# Design review: an antibody Fv against an Activator of Hsp90 ATPase homologue

The target was a bacterial Activator of Hsp90 ATPase homologue 1/2-like C-terminal domain-containing protein.

Target sequence: MTELTVNIDKVINASIERVFDAWLNPKMLSRFMKGMPDMSETDVEIDAREGGNFTFIMLLGDEKIPHTGKYLEISRPDRLVFTWASRYSVVDNSTVTLNFTKIDDNKSKISLSHVKFIDEEARSGHEGGWRCVLDKLNEVMR

Starting Fv, numbered sequentially along each chain: VH: QITLKESGPTLVKPTQTLTLTCTVSGFSLTLNLVNWIRQPPGKALEWLGVIYLAGSTRYNAAFMSRLTITKDNSKNQVVLTMNNMDPVDTATYYCARFKGSLYPGGFKYWGQGTLVTVSS VL: DIQMTQSPSSLSASVGDRVTITCKASQDISYYLAWYQQKPGKAPKLLIYDASRRDTGVPDRFSGSGYGTDFTFTISSLQPEDIATYFCQQSESFPYTFGQGTKLEIK

All structures and binding effects described here were computed predictions, not measurements.

## 1. Heavy G100V + light F94K

Heavy G100 in CDR-H3 grazed target E121, S124 and G125, while light F94 in CDR-L3 rested against target D38. The predictions suggested that this variant might well bind far less tightly than the starting design, which remained the running best. No reliable pose emerged. Valine may have crowded the target helix, or lysine may have sacrificed useful aromatic packing.

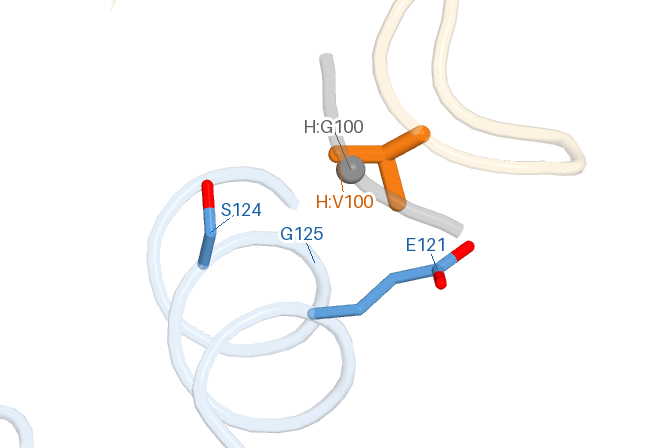
Heavy G100V beside target E121, S124 and G125, with the old side chain gray, the new one orange and target residues blue. In every panel, a dashed line is a polar contact in that particular model; a bond that most other predictions lack is treated as absent in the text.

## 2. Heavy L31V

Heavy L31 in CDR-H1 lay against target loop residues R87 and Y88. Incorporating L31V was predicted to boost affinity, and this variant became the running best. Valine kept only the Y88 contact, while heavy Y52 gained packing against target E63. The shorter hydrophobic side chain may have let the neighbouring loops settle more comfortably.

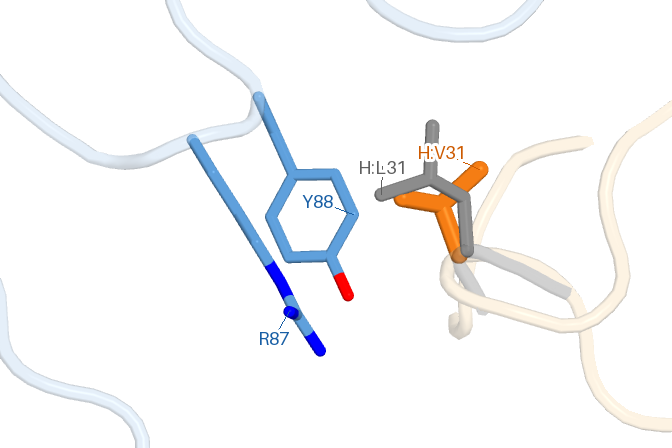
Heavy L31V with target R87 and Y88.

## 3. Heavy T30A + heavy N32K

In CDR-H1, heavy T30 had no persistent target contact and heavy N32 only brushed target E121. The binder carrying both substitutions fell far below the running best in predicted binding. It could not be placed with confidence, and the sparse original contacts did not explain the loss. These residues may have helped shape the loop.

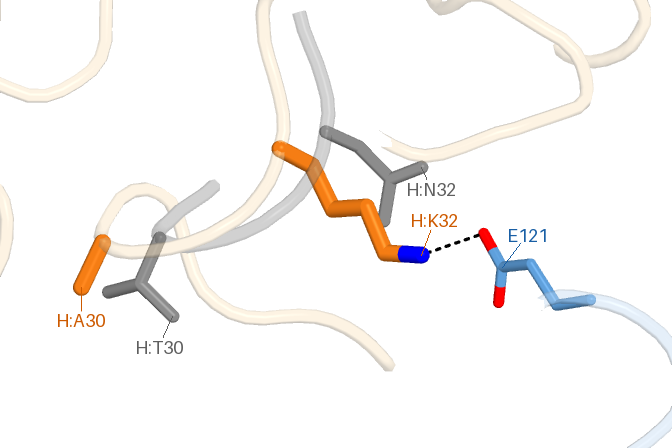
Heavy T30A + heavy N32K with target E121.

## 4. Heavy V31L + heavy R58I

Heavy V31 touched target Y88, and heavy R58 in CDR-H2 formed a salt bridge with target D38. As modelled, the pair probably impaired binding severely, and it gave no dependable pose. Leucine at heavy 31 had been compatible with a defined interface in the starting design, so suspicion fell on losing the arginine, although R58I was never tested alone.

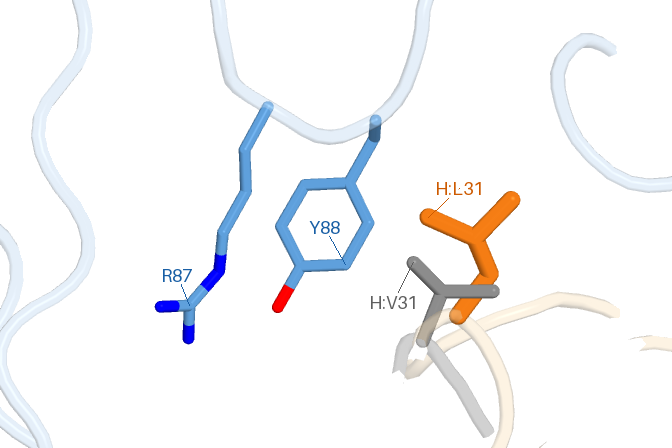
Heavy V31L with target R87 and Y88.

## 5. Heavy L53V + heavy G55A

In CDR-H2, heavy L53 leaned on target Y88 and heavy G55 skimmed target E63. This variant, the calculations indicated, might well bind much less tightly than the running best. Its placement was uncertain. Valine may have been too short to reach Y88, or alanine may have strained a turn that needed glycine's flexibility.

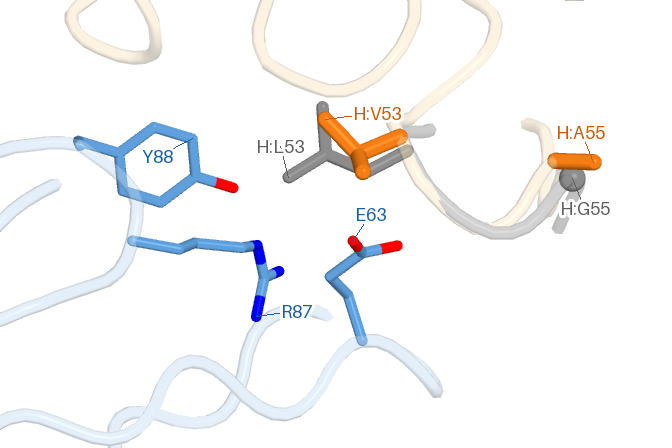
Heavy L53V + heavy G55A with target E63, R87 and Y88.

## 6. Heavy L53Y

Heavy L53 made hydrophobic contact with target Y88. Incorporating tyrosine was predicted to reduce affinity, leaving the running best unchanged. The new ring met target I65 instead of Y88, and heavy Y103 gained contact with target G129. Those gains apparently did not repay the lost packing, and the polar hydroxyl may have suited this site poorly.

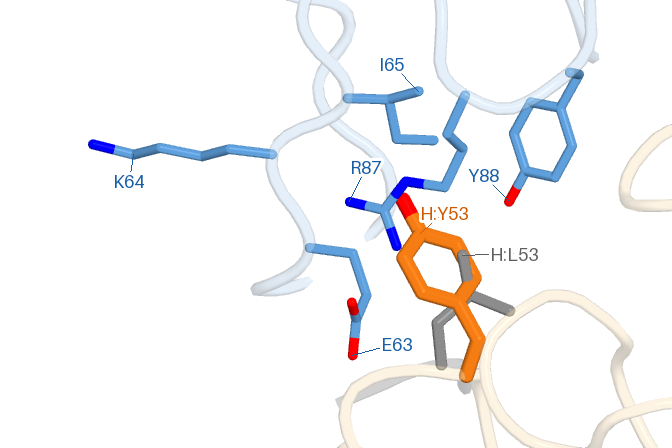
Heavy L53Y with target E63, I65 and Y88.

## 7. Heavy L53Y + light R53E + light E92Y

Heavy L53 touched target Y88. Light R53 in CDR-L2 formed a salt bridge with target E127 while lying against the like-charged R131, and light E92 in CDR-L3 grazed target P37 and D38. The binder carrying all three substitutions greatly underperformed the running best in computed binding, with no trustworthy pose. Heavy L53Y had cost less alone, suggesting that the light substitutions added harm, perhaps through repulsion from target E127 or crowding by the light-chain tyrosine.

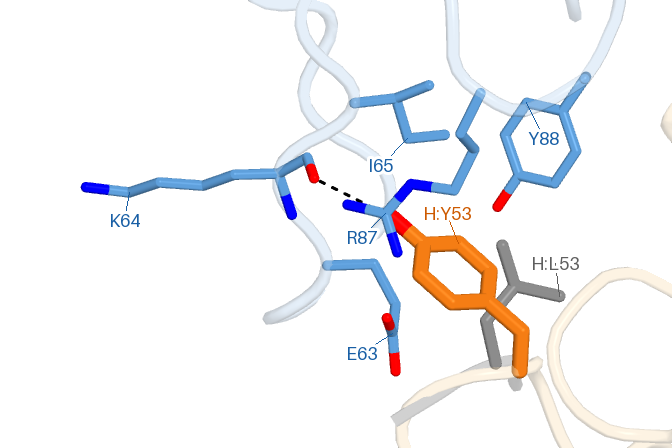
Heavy L53Y amid target E63, K64, I65, R87 and Y88.

## 8. Heavy Y52L + heavy L102Y + light S93K

Heavy Y52 in CDR-H2 contacted target L60 and E63, heavy L102 in CDR-H3 met target Y88, and light S93 in CDR-L3 had no steady partner. By prediction, the combination probably improved binding, and it became the running best.

Both new heavy residues kept their predecessors' partners, while light K93 just reached target D38. Heavy L53 gained a backbone hydrogen bond to target E63, and light F94 shifted its packing from target D38 to L60. Better seating and a positive charge near D38 may have helped, but no substitution could be credited individually.

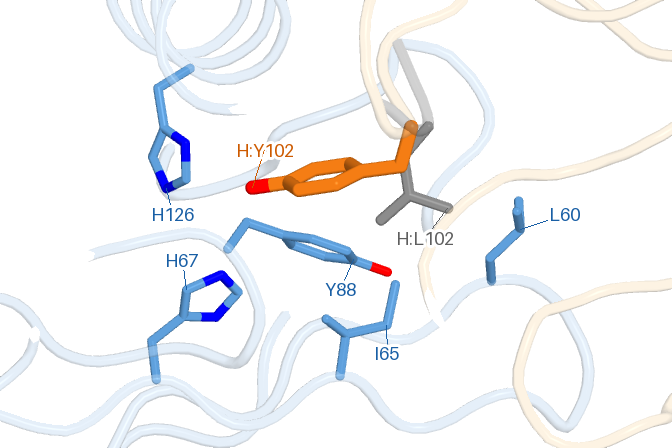
Heavy L102Y with target L60, I65, H67, Y88 and H126.

## 9. Heavy V31E

Heavy V31 sat against target Y88. Taken alone, V31E might well weaken binding relative to the running best, according to the predictions. Glutamate found no lasting partner, and heavy S101 lost its backbone hydrogen bond with target E121, although heavy R58 and light F94 regained contacts with target D38. A charged side chain seemed a poor replacement for a small hydrophobic one beside the aromatic ring.

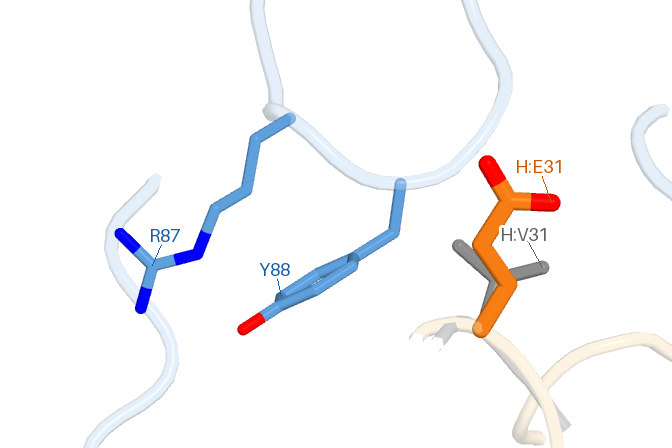
Heavy V31E with target R87 and Y88.

## 10. Heavy S56K + heavy R58K

In CDR-H2, heavy S56 hydrogen-bonded to target E63, while heavy R58 now only brushed target D38, L60 and G61. Incorporating both lysines was expected to reduce affinity, and neither was kept. Heavy K56 lay against target D62, and heavy K58 scarcely reached target G61. Neither formed a salt bridge, so the pair likely traded a well-placed hydrogen bond for looser contact with this acidic stretch.

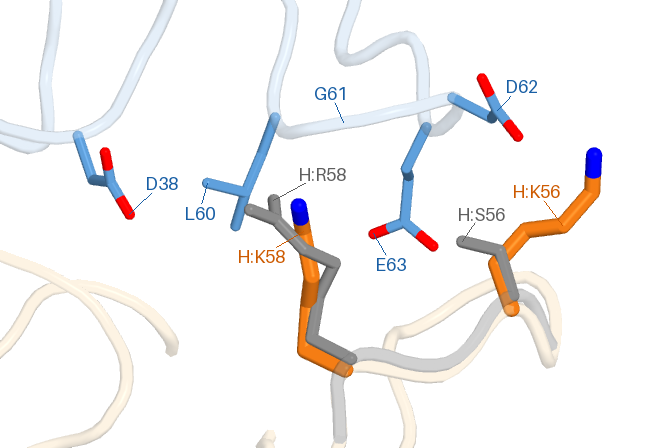
Heavy S56K + heavy R58K with target D38, G61, D62 and E63.

## 11. Light S30G + light Y32R + light R53K

In CDR-L1, light S30 hydrogen-bonded to target D135 and light Y32 covered target P37; light R53 lay against target R131. The binder carrying these substitutions trailed the running best in predicted binding.

Light R32 touched target P37 and C132 and formed a salt bridge with D135. However, light G30 had no steady contact, light K53 still faced a like charge, and light F94 lost a backbone hydrogen bond to target D38. The new salt bridge apparently did not offset the lost hydrogen bonds and aromatic ring.

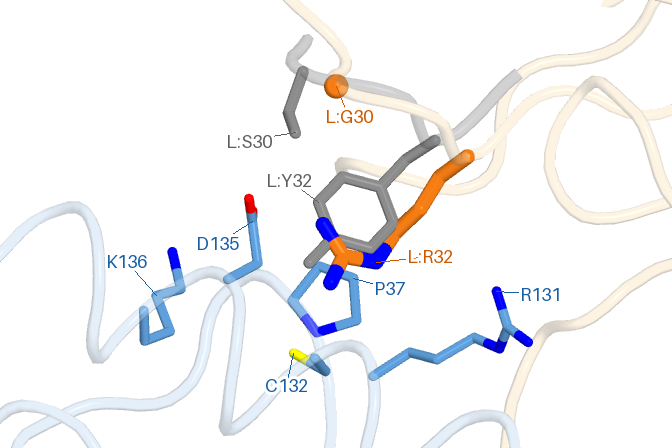
Light S30G + light Y32R with target P37, C132 and D135.

## 12. Heavy L53F + heavy Y102N

Heavy L53 and Y102 both rested on target Y88, and the former also made a backbone hydrogen bond to target E63. In the model, this pair probably improved binding, and it became the running best.

Heavy F53 kept both contacts and added target I65, heavy N102 hydrogen-bonded to the backbone of target Y88, and heavy S56 gained packing against target E63. Lacking tyrosine's hydroxyl, phenylalanine may have fitted better between I65 and Y88, though its effect was not separated from that of Y102N.

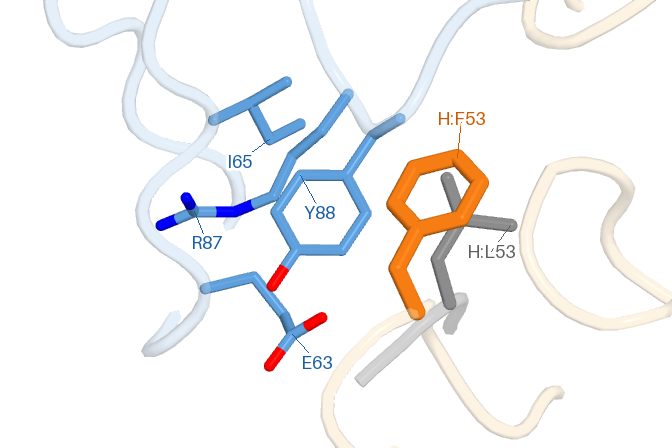
Heavy L53F with target E63, I65 and Y88.

## 13. Light Y31D + light Y32M + light K93H

Light Y31 in CDR-L1 hydrogen-bonded to the backbone of target R131 and C132 and leaned on D135. Light Y32 and K93 contacted target P37 and D38, respectively. Computation suggested that this variant might well bind far more weakly than the running best. No convincing pose was found. Plausible causes included removing two aromatic rings, placing an acid near target D135 and losing positive charge beside target D38.

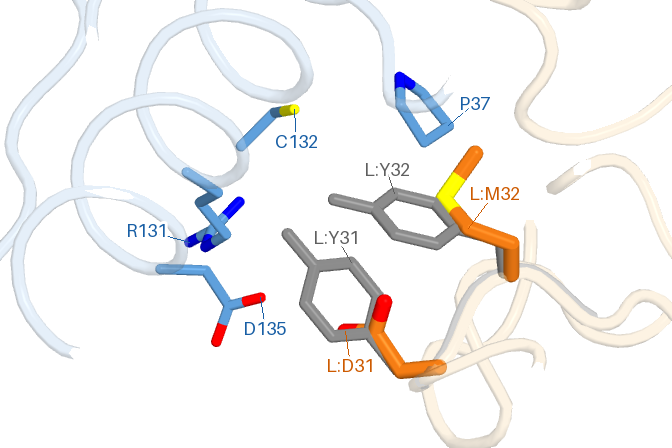
Light Y31D + light Y32M laid onto the earlier design's pose, with target P37, R131, C132 and D135.

## 14. Heavy G55K + heavy Y103H + light Y31R

Heavy G55 grazed target E63, heavy Y103 in CDR-H3 lay over target G125 and G128, and light Y31 engaged target R131, C132 and D135. Incorporating all three substitutions was predicted to reduce affinity sharply, so the running best stood.

Heavy K55 made a backbone hydrogen bond to target E63, and heavy H103 kept both glycine contacts while hydrogen-bonding to the target G128 backbone. Light R31 touched target R131 and formed a salt bridge with D135, but lost tyrosine's hydrogen bonds. Further contacts appeared elsewhere, so the interface explained the result poorly. Losing those hydrogen bonds or the flexibility of heavy G55 may have mattered.

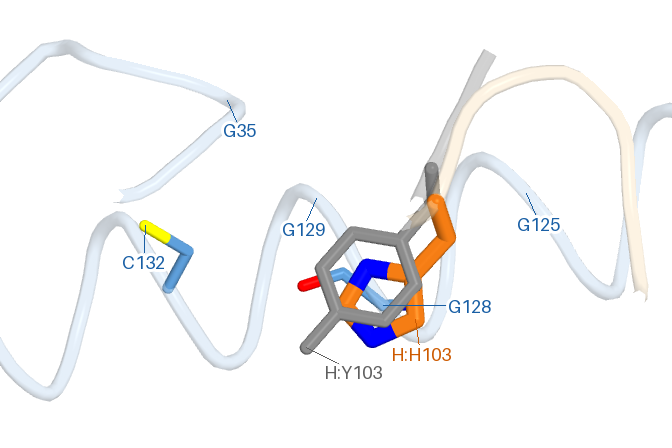
Heavy Y103H with target G125, G128, G129 and C132.

## The overall best and what the predictions favored

Variant 12 was the overall best, with a confidently modelled interface and far better predicted binding than the start. It carried heavy L31V + heavy Y52L + heavy L53F + heavy L102N + light S93K.

Final sequence: VH: QITLKESGPTLVKPTQTLTLTCTVSGFSLTVNLVNWIRQPPGKALEWLGVILFAGSTRYNAAFMSRLTITKDNSKNQVVLTMNNMDPVDTATYYCARFKGSNYPGGFKYWGQGTLVTVSS VL: DIQMTQSPSSLSASVGDRVTITCKASQDISYYLAWYQQKPGKAPKLLIYDASRRDTGVPDRFSGSGYGTDFTFTISSLQPEDIATYFCQQSEKFPYTFGQGTKLEIK

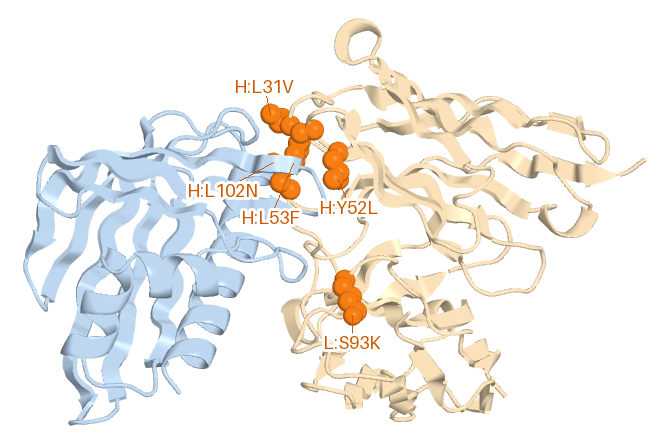
The whole final complex, with the target pale blue, the binder pale orange and side chains that differ from the start as orange spheres.

Around target Y88, the predictions favored a small hydrophobic residue at heavy 31, phenylalanine at heavy 53 and a hydrogen-bonding asparagine at heavy 102, the last two tested only together. Target E63 was held by packing from heavy L52 and hydrogen bonds from heavy S56 and the backbone of heavy 53 and 54.

Along the target helix, they favored tyrosines at heavy 103, over the exposed glycines, and light 31, within reach of the backbone. Heavy S101 and Y109 supplied hydrogen bonds to target E121. The target loop from M36 to D38 was met by rings at heavy P104, light Y32 and light F94, plus lysine at light 93.

The clearest things to avoid were glutamate at heavy 31 and tyrosine at heavy 53, each predicted to weaken binding alone. On evidence from combinations only, the predictions also disfavored enlarging heavy G55 or G100, replacing heavy R58, changing heavy T30 and N32, and removing the CDR-L1 tyrosines. Variants that gained a salt bridge at the expense of established packing or hydrogen bonds fared worse in predicted binding.